Biochemist: The target is an acetyltransferase from Alphaproteobacteria.

Its sequence: MSALTIRKLTAAEADAKQSELADVLVDAVANGASVNFMTGFTHDEALVFWRGQIDGVASGDRSLLAASDGRSIVGTVIVYFMQQPNQPHRAEIGKMLVHSSLRRQGLGRRLLEAAEAEALAAGRTLLMLDTETGSAGDKLYRACGWIEFGKVPGHAYRPGGKLATTTFFYKNLSETHRAPPARG

The starting minibinder: PFFDPSFFKQGYWVTPDWERRQLRRMRKRLEFRLARASPRERRELRRRYRRDLREFRRLVREARREQRRAQ

Predicted starting complex, target first:
């Protein structure tokens, strides 16, 4: 029985594990996940994608959280910190991935909770994300108190080439709105 | 590139705190890339960083001038 742990990766750690990160992304696309990539997506293309994300981790533009089973990375989530001067309180959640071999073990919920905690620790209290309508993610975010604010028919193609509807969510982690942090 | 110049086409109101944060992010990006670069690549990276830093500072000055005129 392997224990699943979730950690924030430094850019150096993520760089060292880029092949494992690529494996999770390839798995997700091969299983029909709508994560901006189409069928035929290769491991090398996944490496190019992750190298760009890791550069952003290094600069502090985003945090990468990874789930490990002690042998490899089996899940991810990215917290993107909004850089606009009038949005120091905002973050967006993306690349919520769970390797297909690990489904139905609650890892998605654990990753989401870790991402929310990471955003809050960075002073980000208004979160947004989107997912394919009717997906496991749609159900998960709804169950975790995220509020739908729209659906857009035909927003994105599935990897197989059919158009799908996207559901958009927000979550406010603060019960009362506060003035933007003086230092961002 | 070390920053995205298209940001300045959006008309956002820039502040000294925001500028300091962006400069820090550019520096951290440079440090990360240098750690992975050969000696020859390091020279090119530093040259590009200096160019981008000059352009970033120029765009910030321009944005703040526009802000002063709008006040």
């Amino acid at each position: 029985m392997s224990a699943l742990t979730i950690r924030k990766l430094t850019a150096a750690e993520a760089d060292a594990k880029q092949s494992e990160l690529a494996d999770v992304l390839v798995d997700a696309v091969a299983n029909g996940a709508s994560v901006n990539f189409m069928t035929g997506f290769t491991h090398d293309e996944a490496l190019v994608f992750w190298r760009g994300q890791i550069d952003g981790v290094a600069s502090g533009d985003r945090s990468l959280l990874a789930a490990s089973d002690g042998r490899s990375i089996v899940g991810t989530v990215i917290v993107y910190f909004m850089q606009q001067p009038n949005q120091p309180h905002r973050a967006e959640i993306g690349k919520m991935l769970v390797h297909s071999s690990l489904r139905r073990q609650g890892l998605g919920r654990r990753l989401l909770e870790a991402a929310e905690a990471e955003a809050l620790a960075a002073g980000r209290t208004l979160l947004m994300l989107d997912t394919e309508t009717g997906s496991a993610g749609d159900k998960l975010y709804r169950a975790c108190g995220w509020i739908e604010f729209g659906k857009v028919p035909g927003h994105a193609y599935r990897p197989g080439g059919k158009l799908a509807t996207t559901t958009f969510f927000y979550k406010n982690l603060s019960e009362t709105h506060r003035a933007p942090p003086a230092r961002g | 590139p070390f920053f995205d110049p298209s940001f300045f086409k959006q008309g956002y109101w820039v502040t000294p705190d925001w500028e300091r944060r962006q400069l820090r992010r550019m520096r951290k990006r440079l440090e990360f890339r240098l750690a992975r670069a050969s000696p020859r690549e390091r020279r090119e990276l530093r040259r590009r960083y200096r160019r981008d830093l000059r352009e970033f500072r120029r765009l910030v000055r321009e944005a703040r001038r526009e802000q002063r005129r709008a006040q």

Structural biologist: All structures and binding outcomes here are computed, not measured.

Biochemist: The first round puts phenylalanine in place of Asp17 and serine in place of Arg36, in the binder's first helix. What happens?

Structural biologist: The variant comes out behind in the prediction, so the starting design stays. Asp17 has no steady contact, but Arg36 forms a salt bridge with the target's Asp15. Serine cannot replace that charge, which may explain why no reliable pose emerges, though either change could contribute.

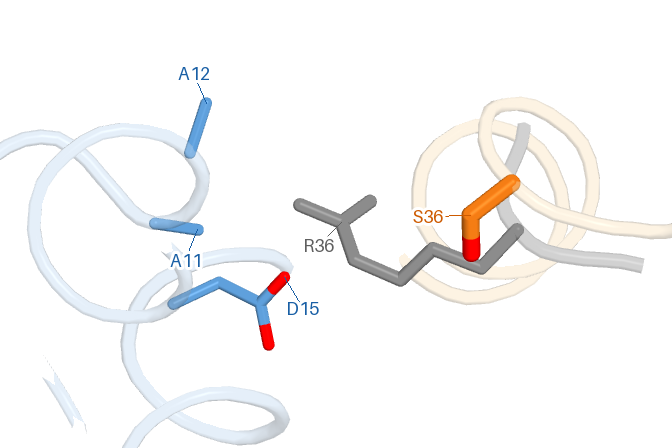
Serine in place of Arg36 near Ala11, Ala12 and Asp15, with the old side chain gray, the new one orange and target residues blue. These views use one predicted model apiece and draw its polar contacts as dashes; the text counts only contacts that most of the models share.

Biochemist: What about glutamate in place of Arg51, in the second helix?

Structural biologist: That is predicted to be neutral and is not kept. Neither side chain steadily touches the target, probably why reversing the charge matters little.

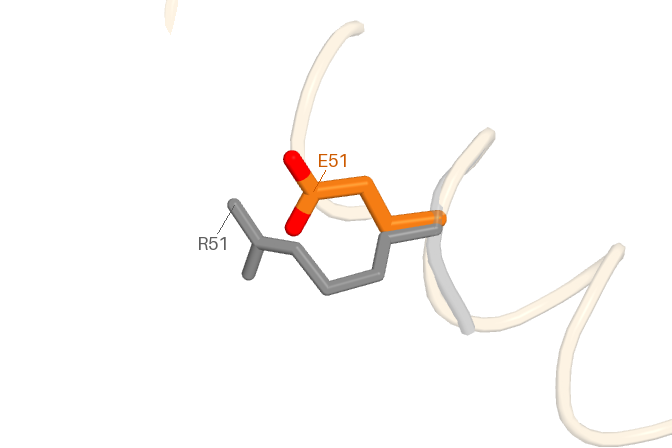
Glutamate in place of Arg51, with no target residue close enough to draw.

Biochemist: And leucine in place of Phe7, in the opening loop, with glutamate in place of Asp17?

Structural biologist: The pair is predicted to boost binding greatly and becomes the best design so far. Phe7 lies against the target's Gln84 and Pro85, whereas leucine meets Gln83 and Gln84. A smaller, flexible hydrophobic group may fit that loop better. Position 17 still makes no steady contact, but its contribution cannot be separated.

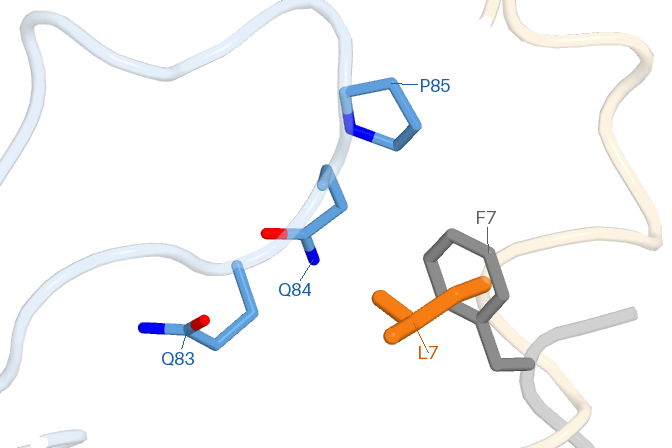
Leucine in place of Phe7, beside the target's Gln83, Gln84 and Pro85.

Biochemist: Next, asparagine in place of Trp13 in the loop, and phenylalanine in place of Leu30 in the first helix?

Structural biologist: This is a better predicted binder, and both changes carry forward. Position 13 only grazes the target's Pro85 before and after, and position 30 has no steady partner. The binder's Arg29 also now sits near the target's like-charged Arg62. These contacts don't explain the gain.

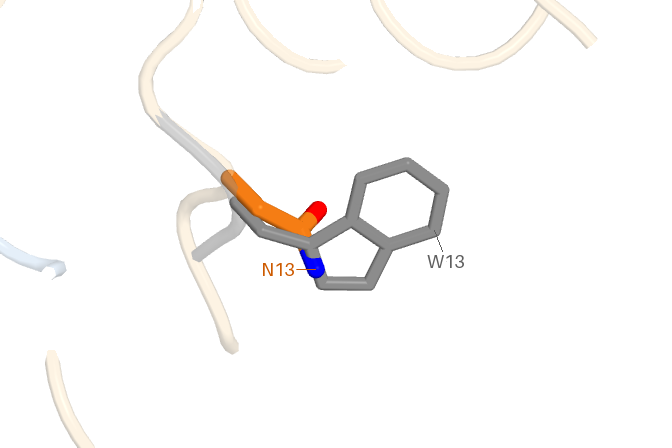
Asparagine in place of Trp13, with no target residue near enough to show.

Biochemist: How about aspartate in place of Trp18 and arginine in place of Lys28, both in the first helix?

Structural biologist: They are predicted to be very damaging and are dropped. Trp18 hydrogen-bonds to the backbone of the target's Gln83 and covers Pro85, while Lys28 rests against the target's Ser59. The variant has no dependable placement. I suspect aspartate, which lacks both the broad ring and its hydrogen-bond donor.

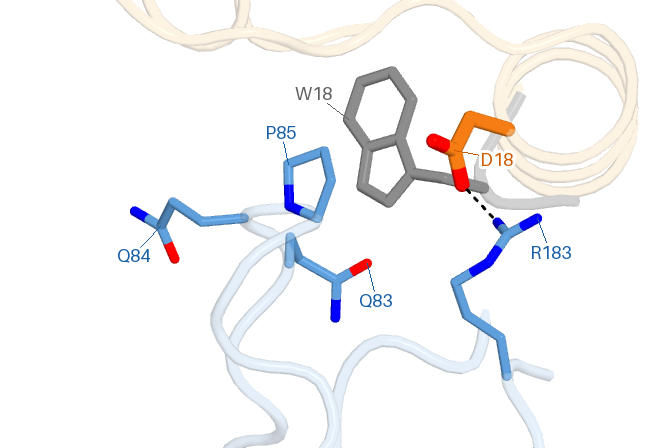
Aspartate in place of Trp18, with the target's Gln83, Gln84, Pro85 and Arg183.

Biochemist: Further along that helix, leucine in place of Phe32 and tyrosine in place of Arg33?

Structural biologist: That comes out far behind in the prediction. Phe32 covers a hydrophobic patch formed by the target's Ala11, Ile54 and Ala58, but leucine touches only Asp55. Tyrosine merely brushes Asp55, losing Arg33's salt bridge. The binder's Arg25 and Arg36 gain salt bridges, apparently too little compensation, while Arg25 loses other contacts.

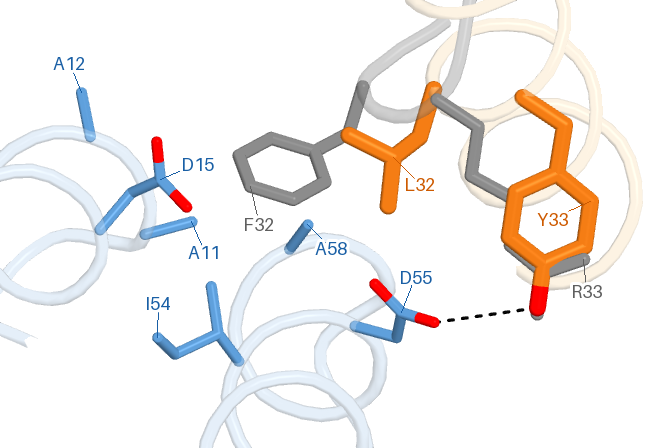
Leucine in place of Phe32 and tyrosine in place of Arg33, near the target's Ala11, Ile54, Asp55 and Ala58.

Biochemist: What of phenylalanine in place of Leu7, with tyrosine in place of Arg21 in the first helix?

Structural biologist: Predicted binding diminishes sharply. Phenylalanine keeps leucine's partners, and tyrosine adds packing and a hydrogen bond with the target's Gln83, where Arg21 has no steady contact. The binder's Arg25 trades a hydrogen bond to the target's Gly60 backbone for a salt bridge with Asp61. Nothing there clearly accounts for the drop.

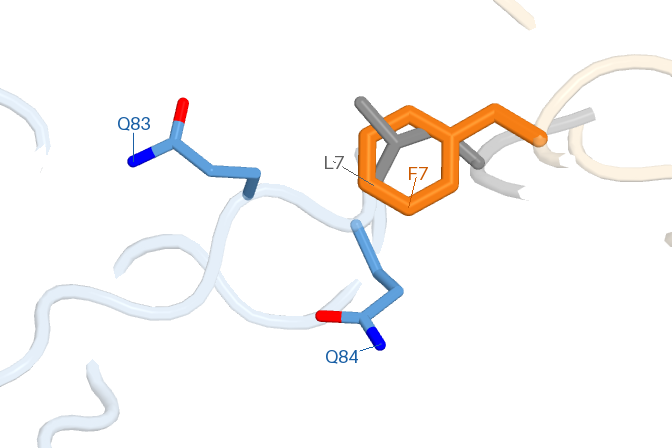
Phenylalanine in place of Leu7, beside the target's Gln83 and Gln84.

Biochemist: And phenylalanine in place of Leu7 with aspartate in place of Trp18?

Structural biologist: This is a much poorer predicted binder, with no trustworthy pose. Both original residues contact the target's loop around Gln83. Both variants carrying Asp18 lack a clear placement, suggesting that tryptophan anchors the binder, although it is never changed alone.

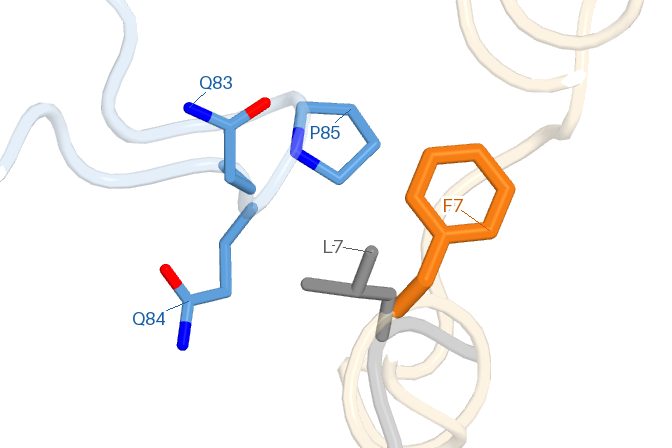
Phenylalanine in place of Leu7, with the target's Gln83, Gln84 and Pro85.

Biochemist: How does lysine in place of Arg36 fare?

Structural biologist: It is predicted to be tolerated, without a gain, so arginine stays. Lysine keeps both the packing and the salt bridge with the target's Asp15. A long, positive side chain seems sufficient.

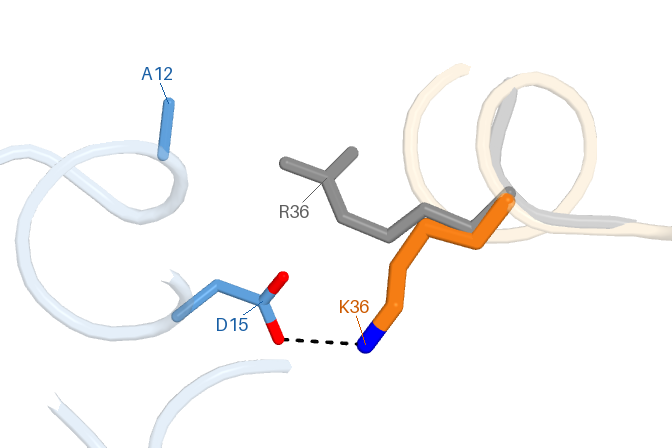
Lysine in place of Arg36, near the target's Ala12 and Asp15.

Biochemist: And isoleucine in place of Val14, in the loop?

Structural biologist: The prediction is essentially unchanged, and valine remains. The extra carbon turns a glancing touch on the target's Pro85 into proper packing, apparently with little benefit.

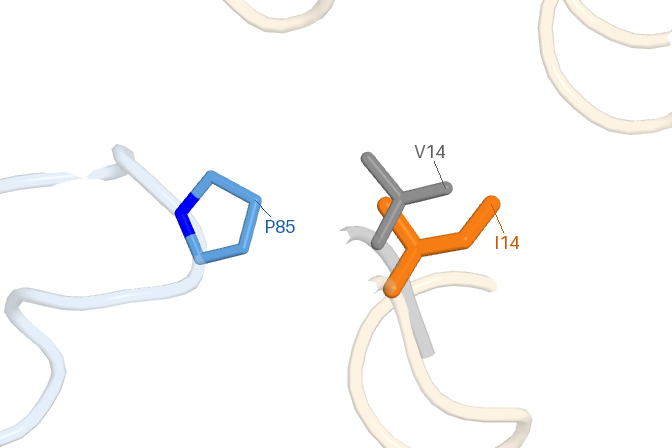
Isoleucine in place of Val14, beside the target's Pro85.

Biochemist: What about methionine in place of Pro1, at the chain's start, with phenylalanine in place of Leu7?

Structural biologist: Together they are predicted to be strongly deleterious. Neither residue at position 1 steadily contacts the target, while phenylalanine shifts from leucine's Gln83 and Gln84 to the target's Gln84 and Pro85. That points toward position 7, without isolating it.

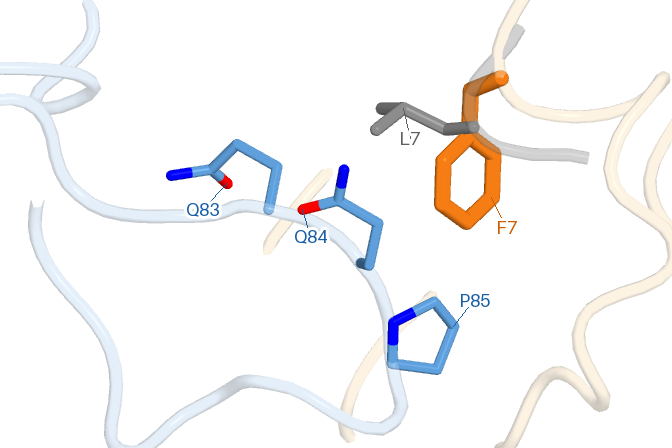
Phenylalanine in place of Leu7, next to the target's Gln83, Gln84 and Pro85.

Biochemist: In the first helix, isoleucine in place of Arg25 and asparagine in place of Arg33?

Structural biologist: The design falls far behind in the prediction. Arg25 hydrogen-bonds to the target's Gln83 and Gly60 backbone, whereas isoleucine only leans on Ser59. Asparagine reduces Arg33's salt bridge with the target's Asp55 to a hydrogen bond. These polar losses probably outweigh removing Arg25's charge from beside the target's Arg124.

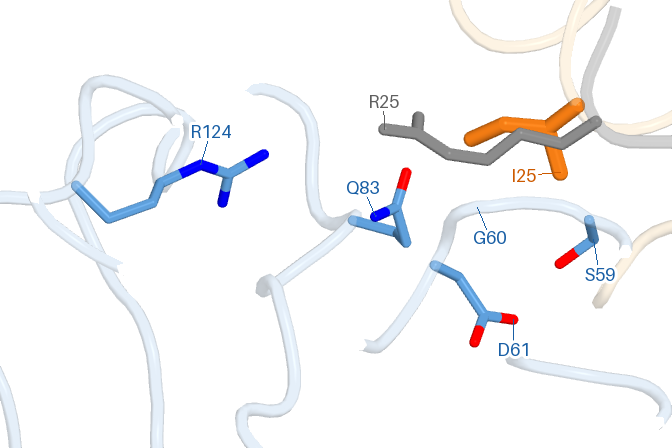
Isoleucine in place of Arg25, with the target's Ser59, Gly60, Asp61, Gln83 and Arg124.

Biochemist: What does histidine in place of Phe32 do?

Structural biologist: It is predicted to diminish binding. Histidine still touches the target's Ile54 and Ala58 and gains a hydrogen bond to Asp15, but loses Ala11. This lone change suggests the patch prefers a larger, nonpolar ring.

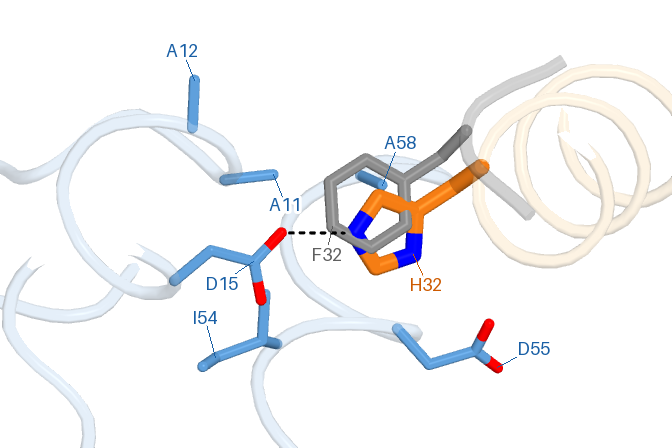
Histidine in place of Phe32, among the target's Ala11, Asp15, Ile54 and Ala58.

Biochemist: And phenylalanine in place of Leu7 with tyrosine in place of Arg36?

Structural biologist: That makes a far poorer predicted binder. Phenylalanine retains leucine's partners, and tyrosine lies against the target's Asp15 without the salt bridge. The lost charge may matter, but every return to Phe7 also fares badly, whatever accompanies it.

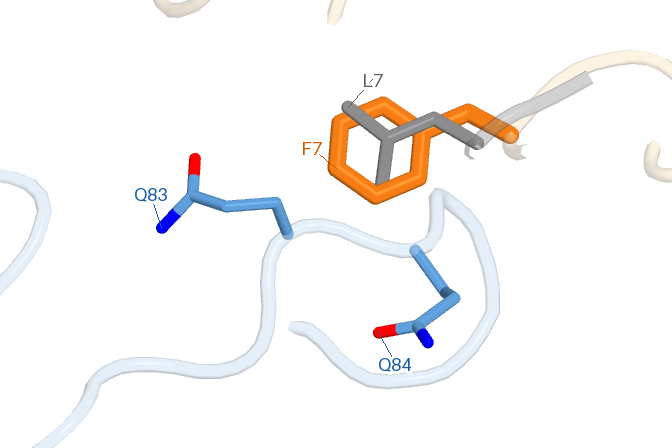
Phenylalanine in place of Leu7, alongside the target's Gln83 and Gln84.

Biochemist: How about leucine in place of Arg29, in the first helix?

Structural biologist: It is predicted to be advantageous, giving a new best design so far. Arg29 hydrogen-bonds to the target's Ser59 and forms a salt bridge with Asp61, but sits near the positive Arg62. Leucine gives these up and rests against Asp55, while the binder's Lys28 leaves Ser59. Relief from repulsion may outweigh the lost bonds.

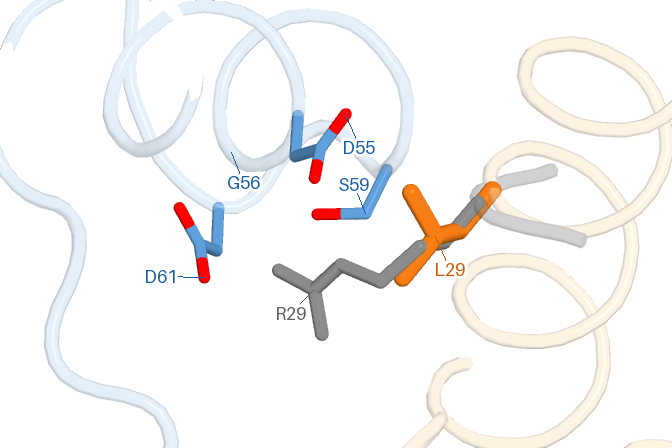
Leucine in place of Arg29, near the target's Asp55, Gly56, Ser59 and Asp61.

Biochemist: Then isoleucine in place of Phe32 and lysine in place of Arg33?

Structural biologist: The prediction puts this far behind. Lysine preserves the salt bridge with the target's Asp55, but isoleucine reaches only Ala58, abandoning Ala11 and Ile54. Poorer coverage of that patch is the likelier cause.

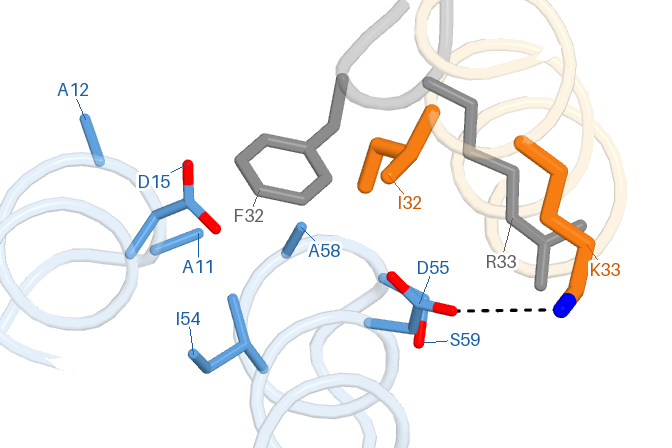
Isoleucine in place of Phe32 and lysine in place of Arg33, near the target's Ala11, Ile54, Asp55 and Ala58.

Biochemist: And lysine in place of Tyr12, in the loop, with phenylalanine in place of Arg33?

Structural biologist: These are predicted to be highly damaging, and no convincing pose results. Tyr12 spreads across the target's Gln84, Pro85 and Asn86, and Arg33 pairs with Asp55. Lysine lacks the flat ring and phenylalanine the charge, so both ends of the interface may suffer.

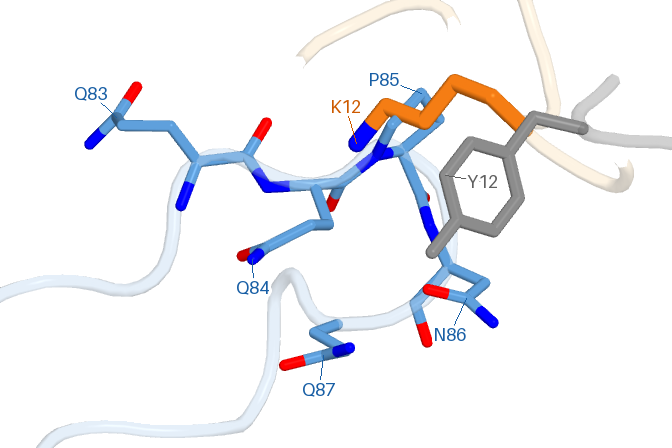
Lysine in place of Tyr12, laid onto the earlier design's pose beside the target's Gln83 through Gln87.

Biochemist: Which design is best overall?

Structural biologist: The one carrying Leu7, Asn13, Glu17, Leu29 and Phe30. It is a far better predicted binder than the start, with a confidently modelled interface.

Its sequence: PFFDPSLFKQGYNVTPEWERRQLRRMRKLFEFRLARASPRERRELRRRYRRDLREFRRLVREARREQRRAQ

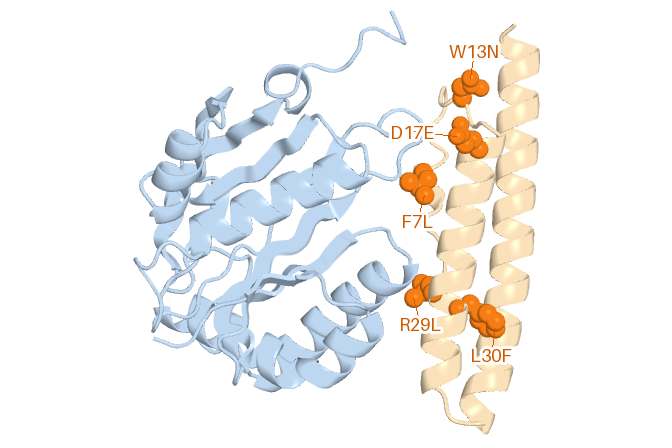
The final complex, with the target pale blue, the binder pale orange and side chains differing from the start as orange spheres.

Biochemist: What does this target want from a binder?

Structural biologist: Along the target's loop from Gln83 to Asn86, the predictions favor leucine at binder position 7 and the rings of Tyr12 and Trp18. Gln22, never varied, hydrogen-bonds to the target's Gln83. Phe32 suits the hydrophobic patch of Ala11, Ile54 and Ala58. Long, positive side chains at binder positions 25, 33 and 36 meet the target's Asp61, Asp55 and Asp15, while position 29 does better with leucine than arginine.

The predictions disfavor smaller or polar replacements for Phe32. With less certainty, since those changes come in pairs, they also argue against phenylalanine at 7, charged residues at 12 or 18, and removing the positive charges that face those aspartates at 25, 33 and 36.